Nanobody mutations against a thyroglobulin type-1 domain-containing protein

The target is a thyroglobulin type-1 domain-containing protein from Pseudomonadota, possibly a single domain of it. The site consists of helical surface and adjoining loops, and the binder is a 116-residue nanobody.

Target sequence: MKNLVLGMLLMPCLLWASDPQLSEQFITESIIQESIANYPRKCPCPYNLASNGAKCGRRSAYTRQNGYAPLCYSKDVTPAMIQGWKKRHLTNKPIQ

Starting nanobody: QVQLQESGGGLVQAGGSLRLSCVASGRTEGLTMMVWFRQAPGKERKFVAAILNSLIEYAESVKGRFTISRDNAKNTVHLQMNSLKPEDTAVYYCHSWDLKTGDQYWGKGTQVTVSS

The site spans target residues S18 to N38 and W85 to I95. Numbering is sequential along each chain and follows no antibody scheme. All structures and binding effects are computational predictions, not experimental measurements. Each candidate is made from, and compared with, the current lead, initially the starting nanobody.

With Q104->H in CDR3, affinity will probably decrease. The glutamine hydrogen-bonds to the backbone of target R88, whereas the histidine variant cannot be placed reliably. A rigid ring may be unable to reproduce that bond.

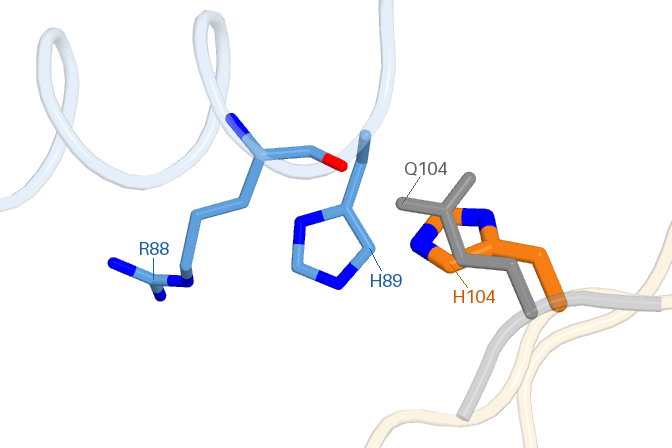
Q104->H beside target R88 and H89, with the old side chain gray, the new one orange and target residues blue. Throughout, dashed lines are the polar contacts of just the one model drawn; the text goes by what most predictions agree on, which may be fewer bonds.

The predicted outcome of W97->T in CDR3 is a loss of binding. The tryptophan rests against target W85 and H89 and hydrogen-bonds to H89. Threonine probably cannot fill this aromatic niche, although its variant's position is uncertain.

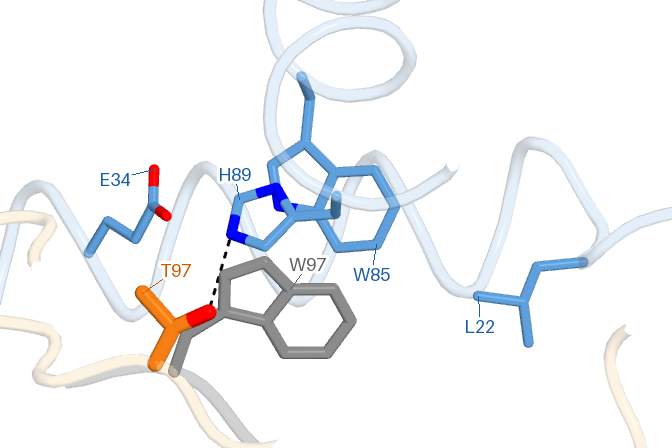
W97->T with target E34, W85 and H89.

The CDR2 variant I51->V, L55->N, E57->L is predicted to bind far more weakly than the current lead. Binder I51 grazes target F26, L55 covers F26 and E29, and E57 lies against F26 while hydrogen-bonding to the side chain and backbone of S23. No dependable complex emerges. Lost hydrophobic cover and lost hydrogen bonds are both plausible causes.

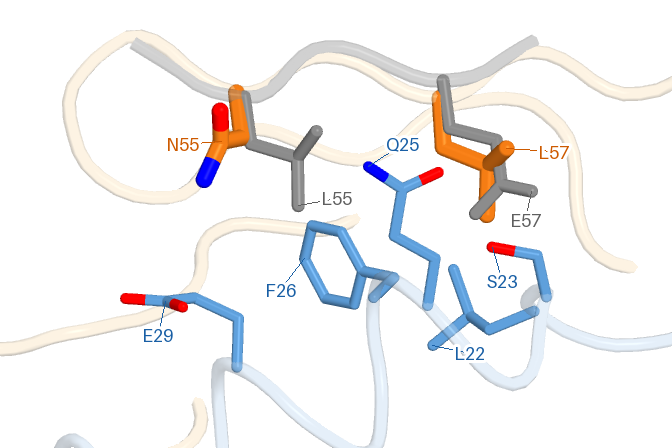
E57->L and L55->N, laid onto the earlier design's pose, near target S23, F26 and E29.

Next, W97->Y is examined, and predicted binding is diminished. The variant has no well-defined binding mode. Aromatic character alone seems insufficient to replace the broad indole against target W85 and H89.

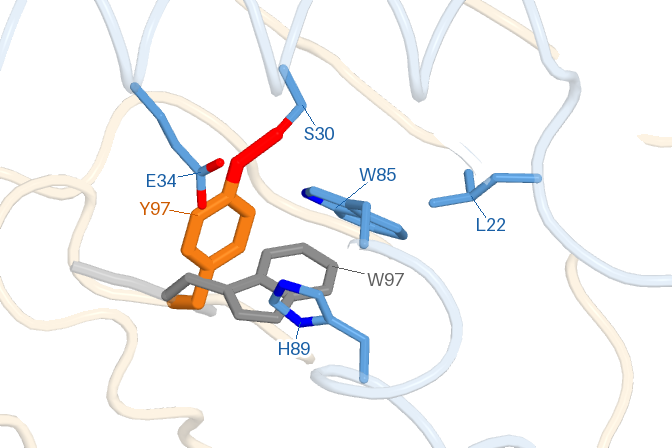
W97->Y with target E34, W85 and H89.

Given A59->K, L99->Y and Q104->D together, affinity will probably fall. In the current lead, A59 brushes target D19, L99 lies on Q33 and E34, and Q104 bonds to the R88 backbone. The variant's placement is unresolved, and no single mutation can be blamed.

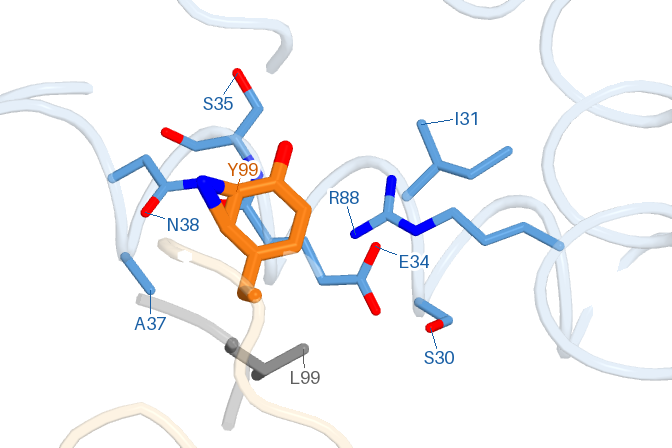
L99->Y near target E34, A37 and N38.

The expected result of I51->L in CDR2 is no real change in binding. Both side chains only skim target F26, consistent with a peripheral position. The current lead is retained.

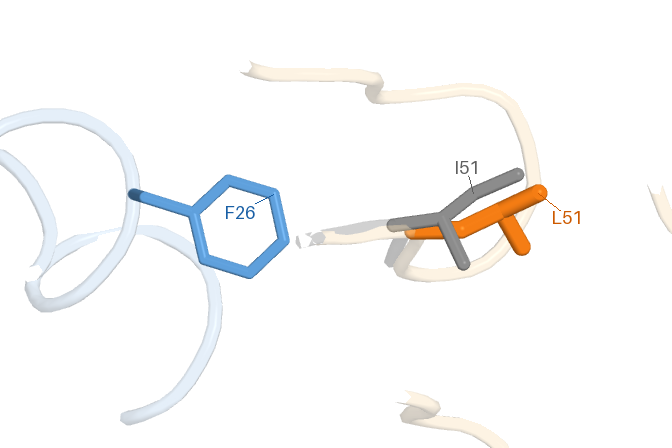
I51->L beside target F26.

The N53->E, W97->T variant underperforms the current lead in predicted binding. Binder N53 has only marginal contact with target Q33, and the new complex is too uncertain to interpret. Threonine at 97 is unfavorable alone, so the glutamate's effect remains unknown.

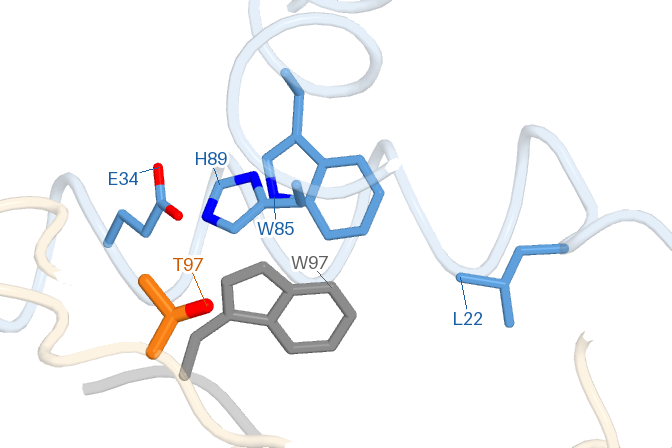
W97->T near target W85 and H89.

Here T32->N, I51->M and N53->Y are combined, and predicted binding is greatly enhanced. Binder position 32 stays without stable target contact, and M51 still only grazes target F26. Y53, however, packs against target Q33, which the asparagine hardly reached, and binder H95 gains a hydrogen bond to target H89. The ring's broader surface is a plausible contributor, but no variant isolates it. All three mutations enter the current lead.

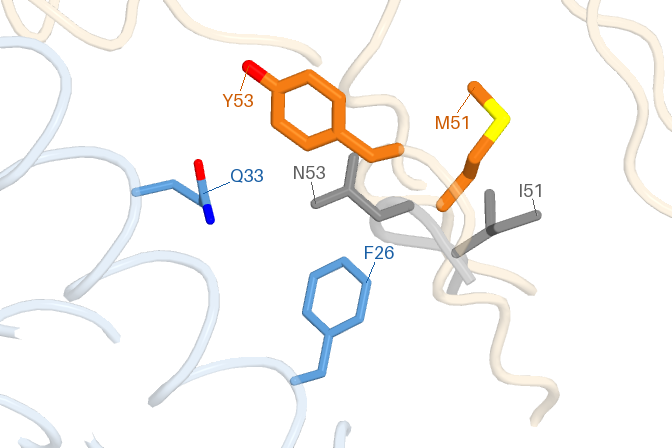
N53->Y and I51->M with target Q33 and F26.

With G102->R in CDR3, affinity will probably increase. The glycine has no lasting target contact, while the arginine forms a salt bridge with target E34 and lies against R88. The new ion pair apparently outweighs both the like charge of R88 and the loss of packing between binder Q104 and target H89. This candidate becomes the current lead.

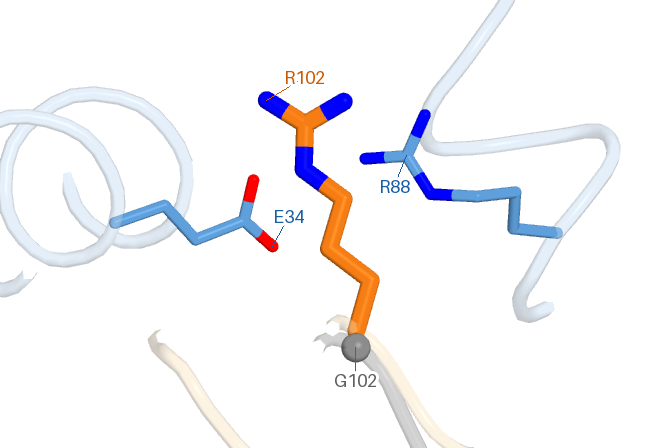
G102->R with target E34 and R88.

The computed outcome of E57->Q with W97->Y is a loss of binding. Q57 keeps the hydrogen bonds to target S23 and adds contacts with Q21 and L22. Y97 hydrogen-bonds to target E34 and still touches H89 but leaves W85, and binder H95 loses its bond to H89. New contacts thus do not guarantee improvement. The result agrees with W97->Y alone and leaves the glutamine's own effect open.

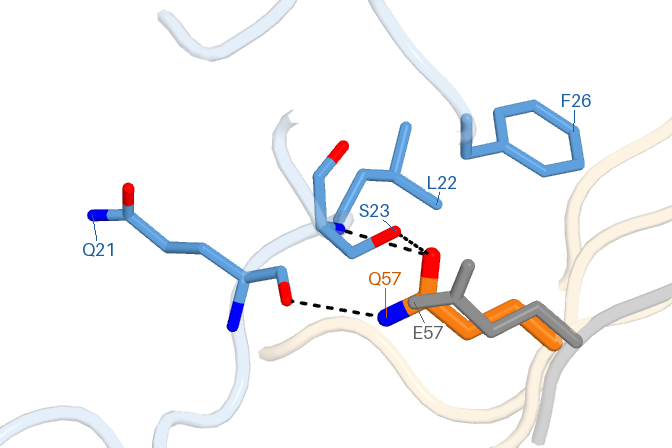
E57->Q with target Q21, L22, S23 and F26.

The Y53->D, E57->V variant falls far below the current lead in predicted binding. D53 gives up the packing on target Q33, and V57 keeps contact with F26 but cannot supply the glutamate's hydrogen bonds to S23. Either loss could matter.

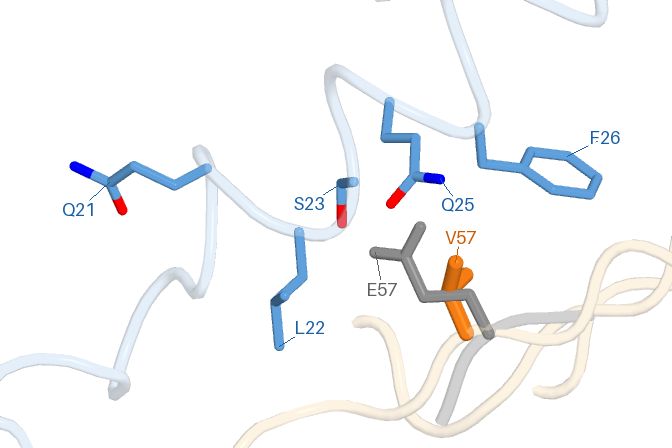
E57->V near target S23 and F26.

When Q104->N is examined, predicted binding is sharply diminished. In the current lead, the glutamine hydrogen-bonds to target H89. Asparagine, one methylene shorter, scarcely reaches R88 or H89, and the bond from binder H95 to H89 also disappears. The amide appears to need its full reach.

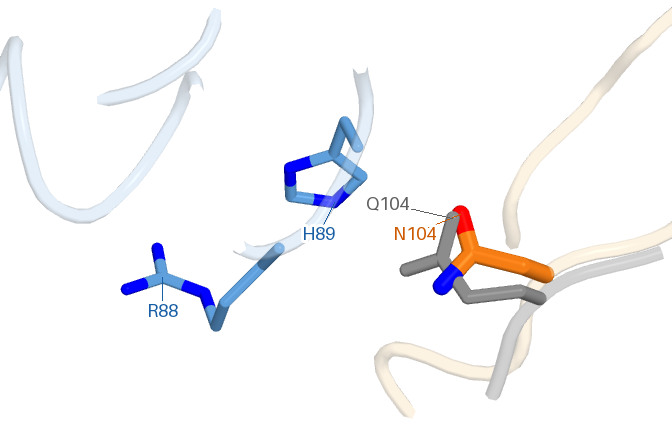
Q104->N with target R88 and H89.

With L99->Y alone, affinity will probably drop steeply. Like leucine, the tyrosine contacts target Q33, E34 and A37 and keeps a backbone hydrogen bond to N38, so its own contacts do not explain the result. Elsewhere, binder L52, H95 and R102 lose contacts with target Q33, H89 and R88, respectively, suggesting that the larger ring may unsettle the wider fit.

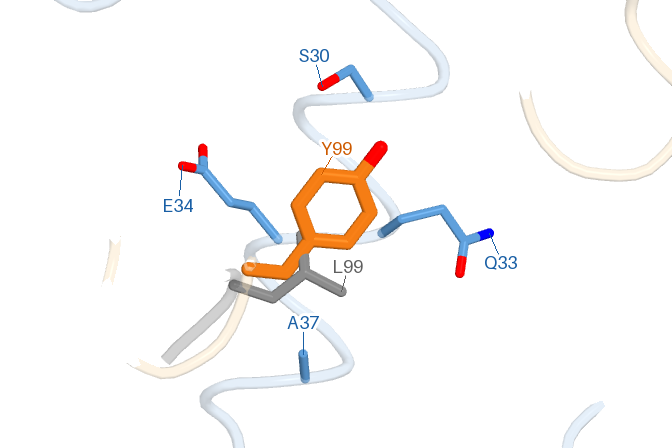
L99->Y with target Q33, E34 and A37.

The predicted outcome of A50->R, R102->K and Q104->Y is a large loss of binding, with no credible docking arrangement. The mutations replace a small residue against target F26, the arginine paired with E34, and the glutamine bonded to H89. Crowding at 50 or 104 is possible, but the causes cannot be separated.

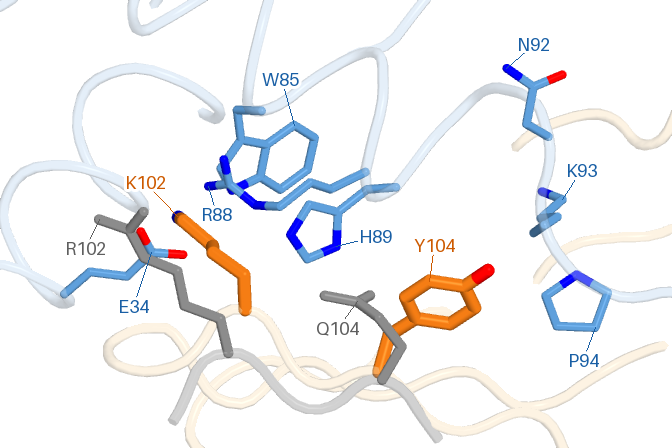
Q104->Y and R102->K, laid onto the earlier design's pose, near target E34, R88 and H89.

The L52->D, E57->K, K100->R variant is expected to bind far less well than the current lead. Binder L52 spans target F26, E29, S30 and Q33, E57 bonds to S23, and K100 rests on A37. The variant's orientation is uncertain. An aspartate beside target F26 and E29 could cost packing and add repulsion, and lysine reverses the charge at 57.

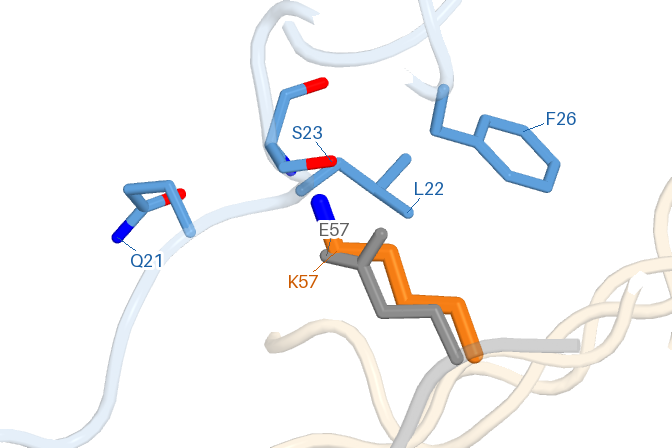
E57->K, laid onto the earlier design's pose, near target S23 and F26.

Here M33->P and M34->A in CDR1 are examined, and predicted binding is enhanced. Neither position holds a steady target contact in the current lead or the variant, so the effect is presumably indirect, perhaps through loop shape. Binder W97 gains a hydrogen bond to target E34, and Q104 bonds to the R88 backbone and packs on H89. Meanwhile, binder L99 loses its contacts with target A37 and N38, and R102 no longer leans on R88. Both mutations are kept.

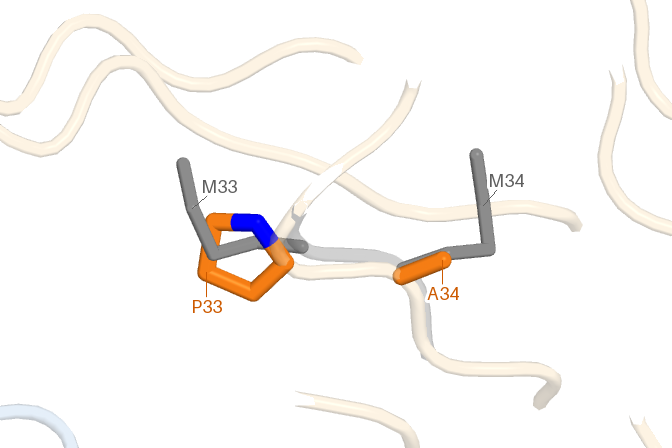
M33->P and M34->A, with no target residue close enough to be drawn.

This design, carrying T32->N, M33->P, M34->A, I51->M, N53->Y and G102->R, is the best overall. It is predicted to bind far better than the starting nanobody, and its interface is modelled with confidence.

Final nanobody: QVQLQESGGGLVQAGGSLRLSCVASGRTEGLNPAVWFRQAPGKERKFVAAMLYSLIEYAESVKGRFTISRDNAKNTVHLQMNSLKPEDTAVYYCHSWDLKTRDQYWGKGTQVTVSS

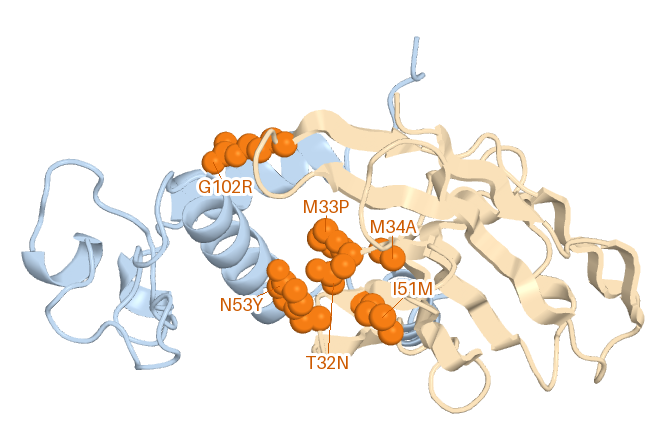
The final complex, with the target pale blue, the binder pale orange and side chains that differ from the start as orange spheres.

The predictions favor a binder that surrounds target F26 with compact nonpolar side chains (A50, L52, L55), covers Q33 with a ring (Y53) and offers S23 a long hydrogen-bonding partner (E57). The CDR2 evidence comes mainly from combined mutations and is therefore tentative. In CDR3, they favor tryptophan at 97 against target W85 and H89, leucine at 99 over Q33 and E34, arginine at 102 opposite E34, and glutamine at 104 reaching R88 and H89. Binder H95 and K100 also engage target H89 and A37, while framework residues meet target D19, L22, L90 to N92 and I95, contributions that remain untested in isolation.

Single mutations argue against a smaller residue at 97, tyrosine at 99, and histidine or asparagine at 104. Combined mutations suggest avoiding charge at 50, 52 or 53 and aliphatic or positive side chains at 57. Peripheral position 51 tolerates leucine or methionine, and CDR1 residues without steady target contact can still influence predicted binding.